Mutating a minibinder against a Nudix hydrolase domain-containing protein

The target was a Nudix hydrolase domain-containing protein, or possibly one domain of it.

Target sequence: MTLTVDTSRGYVVCGRGCRHWGPYGAAGLLLRHGSRVLLQQRAPHVHHGGTWSLPGGALHQGETPRRGAHREASEELGGLPRIGHHAVHTSDHGGWAYHTVIADALKEFTPGRGDGEGSRADWFTPGQVVGLALHPDFADTWHQVAILIGGRR

Starting binder: SEEEENAGLTEEEKIEKKRLDDFDANIYFLEDFFNYLKEKGLLSKKMKKKIKEMKDFLKKNKDKLTIKDLEEIYKGAWLMARKYVKENQ

Predicted complex (target, then binder):
Amino acid sequence: MTLTVDTSRGYVVCGRGCRHWGPYGAAGLLLRHGSRVLLQQRAPHVHHGGTWSLPGGALHQGETPRRGAHREASEELGGLPRIGHHAVHTSDHGGWAYHTVIADALKEFTPGRGDGEGSRADWFTPGQVVGLALHPDFADTWHQVAILIGGRR
Amino acid sequence: SEEEENAGLTEEEKIEKKRLDDFDANIYFLEDFFNYLKEKGLLSKKMKKKIKEMKDFLKKNKDKLTIKDLEEIYKGAWLMARKYVKENQ
């Protein structure tokens, strides 16, 4: 075998009967700086194109939510500055989970474009988030993680 | 400093102090969120009244509420505002 096997692909059915991409769960990075959070807009030509959500994606086998969220966000944003971990919120569906990894950027940075697919990222206050065109899954779960933003140290 | 503030505290006291500190931080978060909704016109007149009632409730009952209570208040405000935004987009 000449290549590392990508274990993040495929669907799984959770304990509630729903299908999810990524047999080992998924993670997104909720990156904070001051009172703002970094969101990423999906490219206009993909499923839910033009909507905003967290950078992130499916986990590899054995990959922690923190490592997976960081890896996916770094790929999508063209690198990340130094960040500090704050918390992980887990939405457990039974046999599949989505993890929101909350972390702090030491300073506000301008996100790059990782692969040139037309997606973009920007910083928003939590109030500004309410007015965005949001990915449906993100819109449904935002209120569960947003209060954790207030628990800064 | 936090180290100085925690000196001599039991583990139970340290846990309670963190809980209160996190609670206070989230009160500021909620107040900022309410103010944003008002300033950006994301509230009907009826919704503005509800927000005022929520703010008055928080102020009166601060010592009796938990983080989970704050999450439920935020959820209600979030859903109310999202509905308004979708109806006006």

Every structure and binding outcome here was computed rather than measured.

The first mutant, K75T, replaced a lysine in the binder's fourth helix that rested against the target's H143. Against the starting design, its predicted binding was weaker. Threonine still touched H143, but the binder's nearby W78 lost its hydrogen bond to the backbone of target A139. A short, branched side chain may have altered how this helix sat.

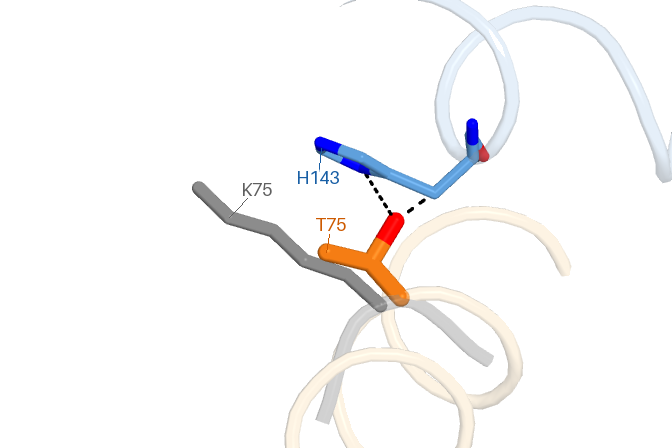
K75T beside target H143, with the old side chain in gray, the new one in orange and the target in blue. Only one of the repeated predictions is pictured each time, with dashes for its possible hydrogen bonds; some don't hold up in repeat predictions, and the text doesn't count them.

V85M, farther along the same helix, changed a valine that lay against target G131. Per the model, it probably lowered affinity. Methionine reached both V130 and G131 of the target, and binder Y36 also picked up V130. The added contact did not pay, perhaps because a long, flexible side chain fitted less comfortably than compact valine.

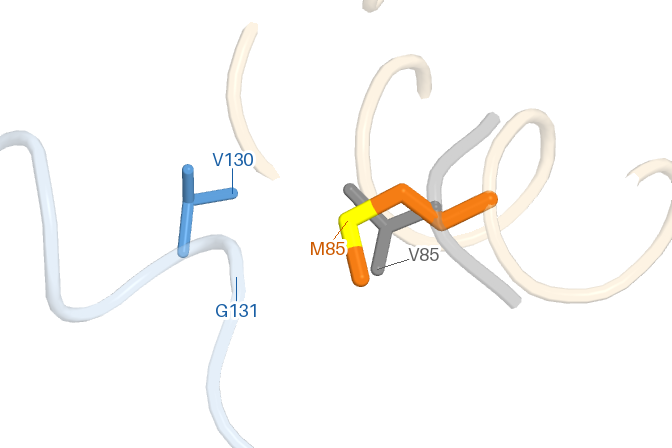
V85M with target residues V130 and G131.

F29Y/F33R changed two phenylalanines in the second helix. F29 touched the target's P126, A146, I147 and G150, while F33 touched G127 and V130. This variant was predicted to bind far worse, and it could not be placed reliably on the target. Adding a hydroxyl and a charge against a largely nonpolar patch was probably costly, though the effects of the two mutations could not be separated.

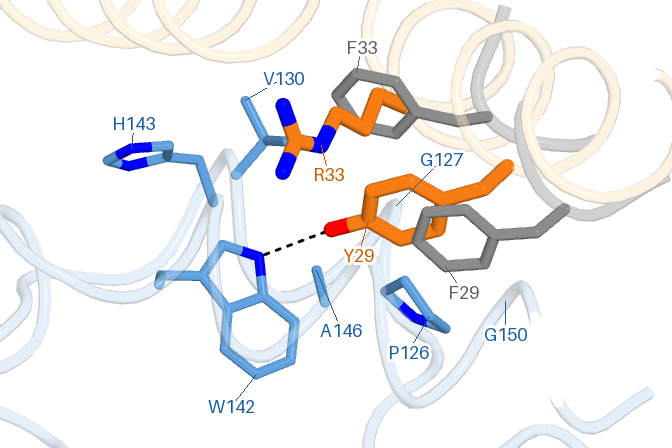
F29Y/F33R among target residues including P126, G127, V130, A146 and G150.

K75N put asparagine in place of the lysine beside target H143. When it came to this mutation, predicted binding got much worse, with no dependable pose to inspect. Together with the threonine result, this suggested that a short polar residue could not stand in for lysine's long chain and positive charge.

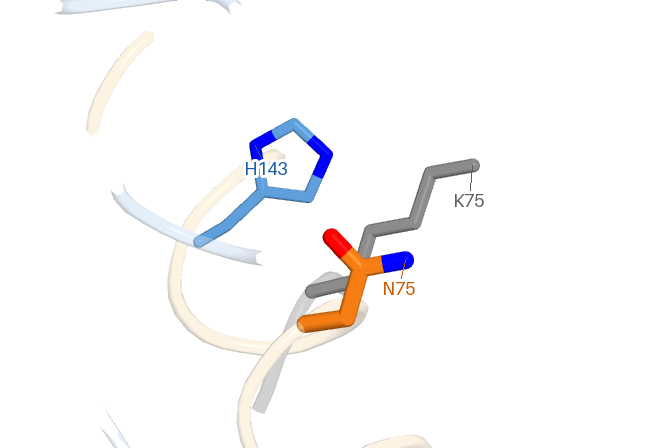
K75N next to target H143.

R82Q altered a fourth-helix arginine that hydrogen-bonded to the target backbone at V130 and L132 and leaned on V130 and L134. The short version for R82Q: predicted binding was far worse. The modelled complex was too uncertain to show new contacts. Glutamine can donate hydrogen bonds, but it probably lacked the reach and the broad, charged tip that let arginine engage this stretch of backbone.

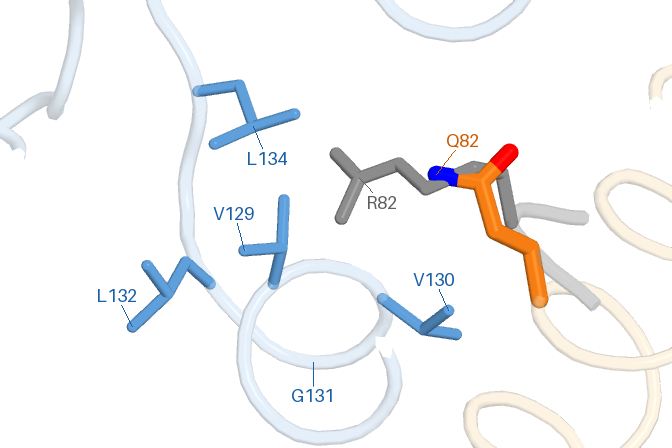
R82Q with target residues V129 through L132 and L134.

F23Y/L42Y paired a mutation at F23, a second-helix residue with no consistent target contact, with one at L42, a loop residue that only grazed target V130. Compared with the incumbent, still the starting design, predicted binding was stronger, and both mutations were carried forward. Y42 now lay against the target's V130 and G131, while Y23 still had no regular partner. The new packing was a tempting explanation, but this mutant alone could not show which tyrosine mattered.

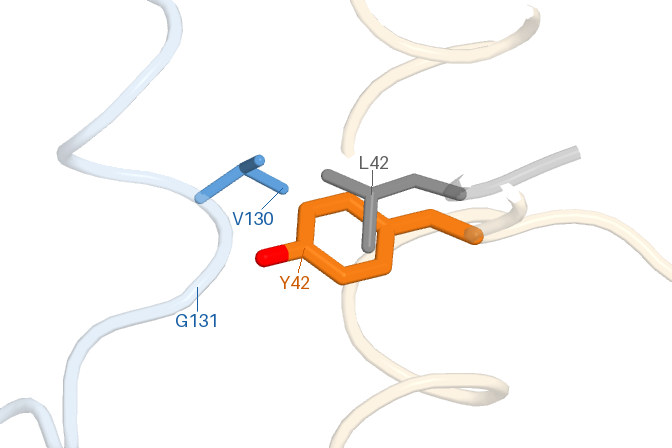
L42Y beside target V130 and G131.

E71I/K75L replaced two charged residues in the fourth helix with hydrophobic ones. E71 had touched target I147, and K75 had touched target H143. Per the model, the pair probably cut affinity sharply, and no trustworthy pose emerged. Charged side chains can pack through their carbon stems while their tips stay in water, an arrangement that may have been lost here. Either mutation, or both, could have been responsible.

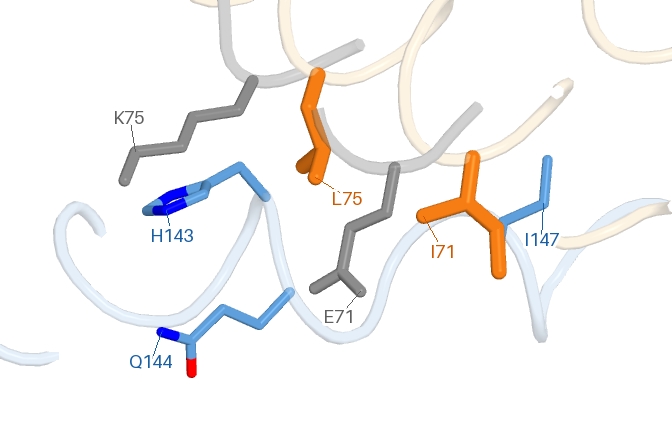
E71I/K75L with target H143, Q144 and I147.

R82I put isoleucine in place of the arginine that bonded to the backbone of target V130 and L132. The variant was expected to bind far worse, and its position on the target was unresolved. An isoleucine side chain cannot form hydrogen bonds at all. With both a polar and a nonpolar replacement faring badly, the site appeared to need length and hydrogen-bond donors together.

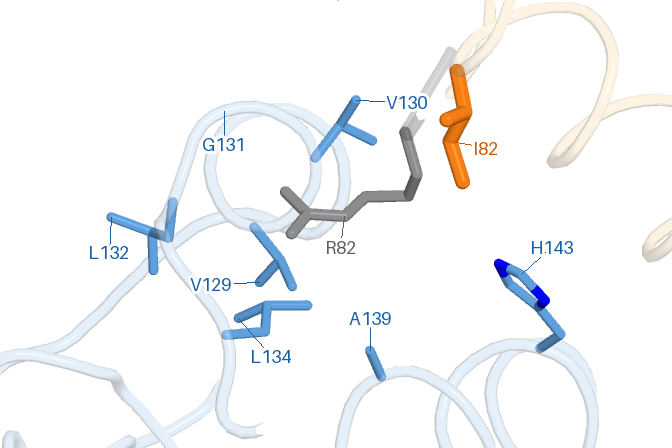
R82I among target residues including V130, L132, L134, A139 and H143.

K18I removed a second-helix lysine that sat near another positive charge, the target's R152. Here, predicted binding stayed about where it was, and the incumbent was kept. Isoleucine only brushed target H86, A87 and L148. Elsewhere, binder E2 gained a hydrogen bond to target H86, and binder E11 gained a salt bridge with target R66 and a hydrogen bond to the backbone of target V88. The contacts did not explain why these additions brought no benefit.

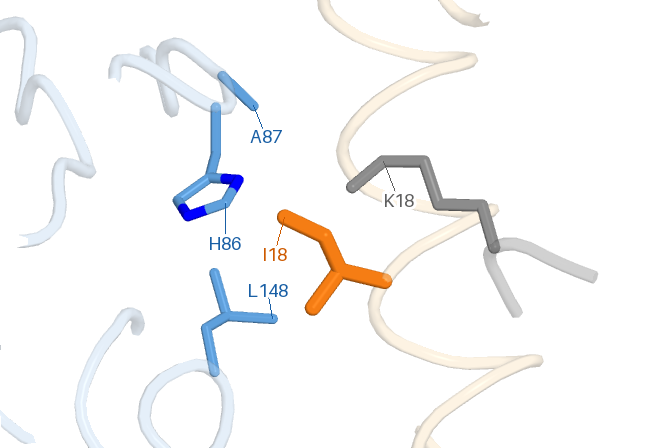
K18I near target H86, A87 and L148, with the old binder overlaid on the new pose.

D21Y changed a second-helix aspartate that had no lasting contact with the target. In short, the prediction was little or no change, so it was not adopted. The tyrosine lay against target R152 and hydrogen-bonded to it. That arginine sits in a loop at the end of the target chain, where mobility may have made a new contact worth little.

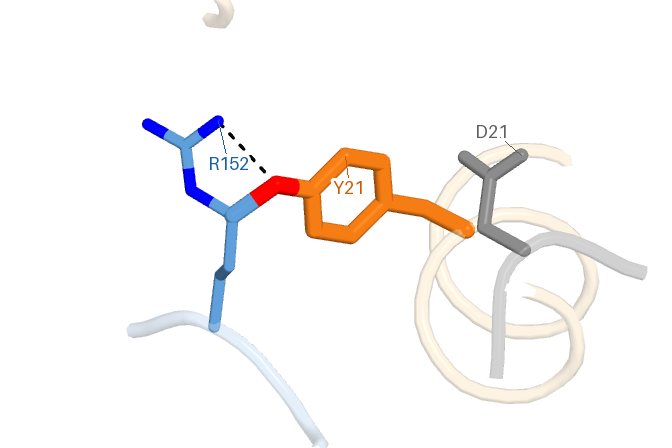
D21Y beside target R152.

K18W/Y42V replaced both the lysine near target R152 and the loop tyrosine on target V130 and G131. Against the incumbent, modelled binding was weaker. Tryptophan spread across the target's R32, I102, L148, G151 and R152, while valine made no stable contact. Binder E11 again engaged target R66 and V88, but binder Y74 lost its packing against target W142. Gains at the edge may have come at a cost to the central fit, though neither mutation was tested alone.

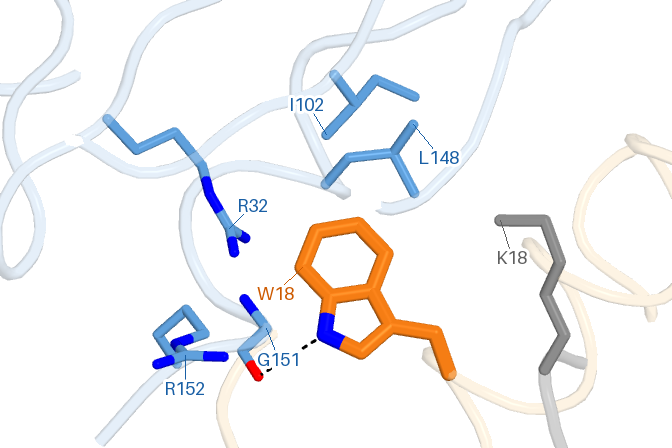
K18W among target R32, I102, L148, G151 and R152, with the old binder overlaid on the new pose.

K18E reversed the charge of that same lysine near target R152. Per the model, it probably left affinity about the same, and the lysine stayed. Glutamate formed no salt bridge, or any other persistent contact. Since neither removing nor reversing the charge helped, the apparent repulsion had probably been minor.

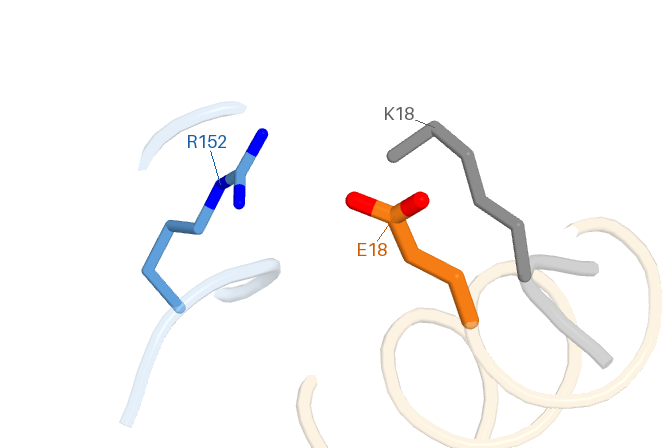
K18E with target R152.

Y36H changed a second-helix tyrosine that covered target G127 and Q128. The variant was predicted to bind worse. Histidine kept G127 but not Q128, and binder L37 came into contact with target V130. The smaller, more polar ring probably covered this short target helix less well.

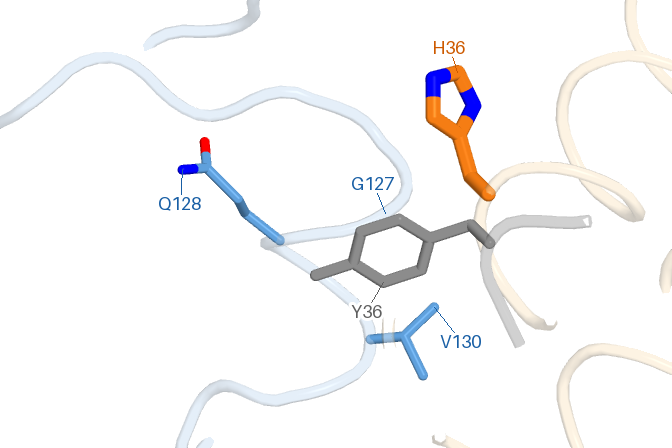
Y36H with target G127, Q128 and V130.

V85W put tryptophan in place of the valine on target G131. When it came to V85W, computed binding got worse. The ring reached target G131, L132 and A133, and binder L37 gained contact with target V130. As with methionine, a larger residue touched more and fared worse, suggesting that this part of the fourth helix needed something compact.

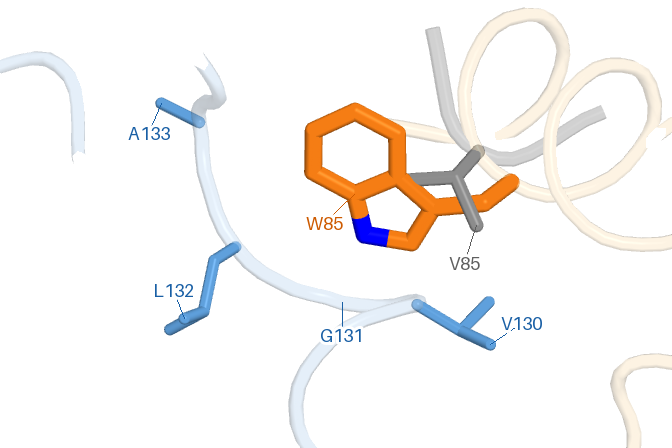
V85W with target residues V130 through A133.

Y42L restored the original leucine in place of the loop tyrosine that lay on target V130 and G131. The short version: predicted binding was far better, and this became the incumbent. Leucine had no consistent target contact, but the binder's pose shifted. Binder D22 and A25 now met target I147, and A25 also met target G150. Binder N26 and F29 came away from I147, and F29 left target A146 as well.

The bulky tyrosine may have held the binder in a less favorable position. The reversal also left F23Y as the only difference from the start, so the predicted gain over the starting design belonged to that mutation. Direct contacts did not explain its effect.

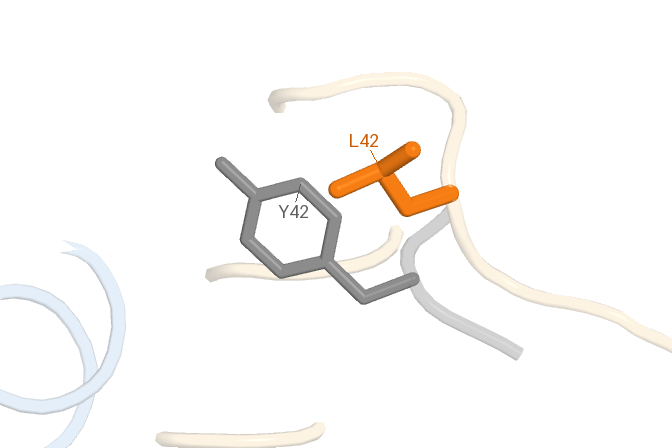
Y42L with the old binder overlaid on the new pose and no target residue close enough to be drawn.

Y74V/V85W changed two fourth-helix residues. In the new pose, Y74 lay across target H143, A146 and I147, and V85 touched target V130. Against the incumbent, predicted binding was far weaker. V74 retained only I147, while W85 touched target V130 and G131. Binder Y28 also lost target R152, and binder Y36 lost G131. Removing the broad ring at position 74 plausibly hurt, but V85W had already been unfavorable alone and may have contributed.

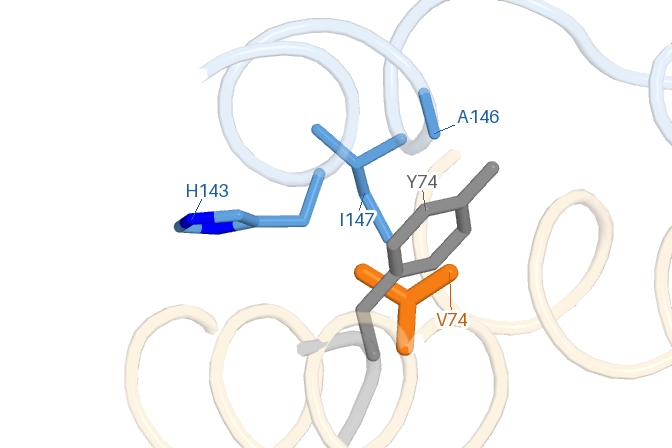
Y74V with target H143, A146 and I147.

D22S changed a second-helix aspartate that had formed a salt bridge with target R153 in the starting design but now rested on target I147. Per the model, it probably boosted affinity, and it was carried forward. Serine kept the I147 contact, and binder E71 gained one there too. Binder E2 formed a backbone-to-backbone hydrogen bond with target H86 and touched target A87. A small, neutral side chain was probably easier to seat against isoleucine than a charged one that prefers water.

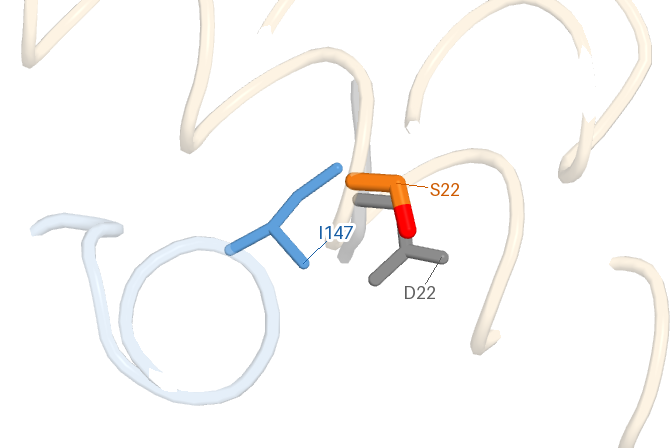
D22S beside target I147.

S1T changed the binder's first residue, which only skimmed target H85 and H86. The variant was expected to bind about equally well and was not kept. Threonine settled against H85, but an extra methyl group on a presumably mobile chain end probably added little.

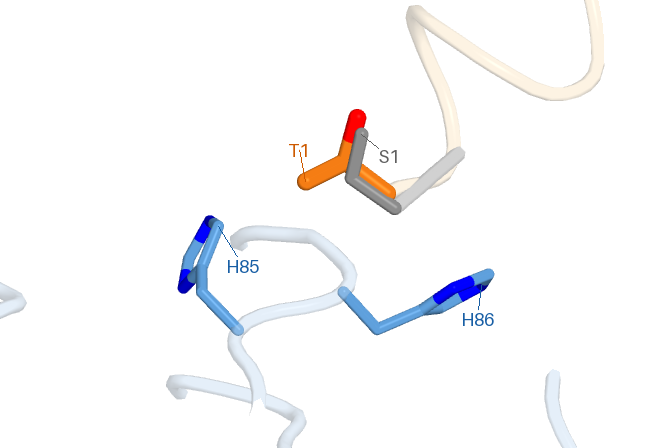
S1T with target H85 and H86.

The best design overall was D22S/F23Y, which was predicted to bind far better than the start and had a confidently modelled interface.

Final binder: SEEEENAGLTEEEKIEKKRLDSYDANIYFLEDFFNYLKEKGLLSKKMKKKIKEMKDFLKKNKDKLTIKDLEEIYKGAWLMARKYVKENQ

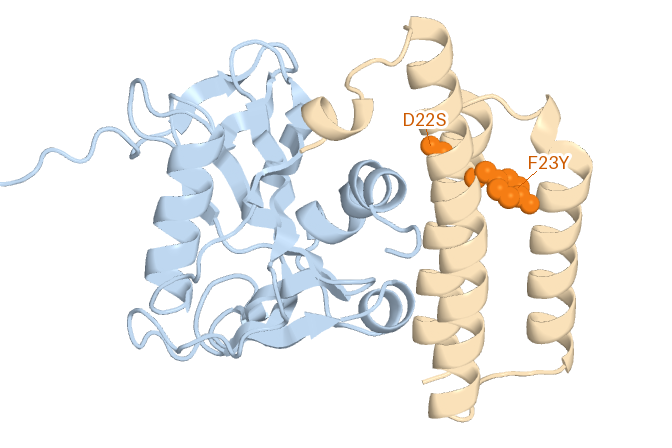
The final complex, with the target in pale blue, the binder in pale orange and the side chains that differ from the start as orange spheres.

The predictions favored a binder whose second and fourth helices covered the target from P126 to L134 and from W142 to I147, largely with aromatic side chains. On the second helix, F29 met target P126 and V130, F33 met V130, and Y36 covered G127, Q128 and G131. On the fourth, Y74 lay along target H143, A146 and I147, while W78 sat among V129, V130, L134, W142 and H143 and hydrogen-bonded to the A139 backbone. Binder Y28 and D32 added hydrogen bonds to target S35 and T125, respectively. W78, Y28 and D32 were never mutated, so their importance was inferred from contacts alone.

Around those rings, the predictions favored arginine at binder position 82 to reach the target backbone, lysine at 75 beside target H143, compact valine at 85, and small, neutral serine at 22 against target I147. They also preferred tyrosine at 23 and leucine over tyrosine at 42, although neither preferred residue held a steady contact. Positions 1, 18 and 21 offered no clear gain. The changes to avoid were shortening R82 or K75, shrinking the ring at 36 and adding bulk at 85 or 42. On the evidence of paired mutations only, it also looked unwise to make F29 and F33 more polar, make E71 and K75 hydrophobic, or trim Y74.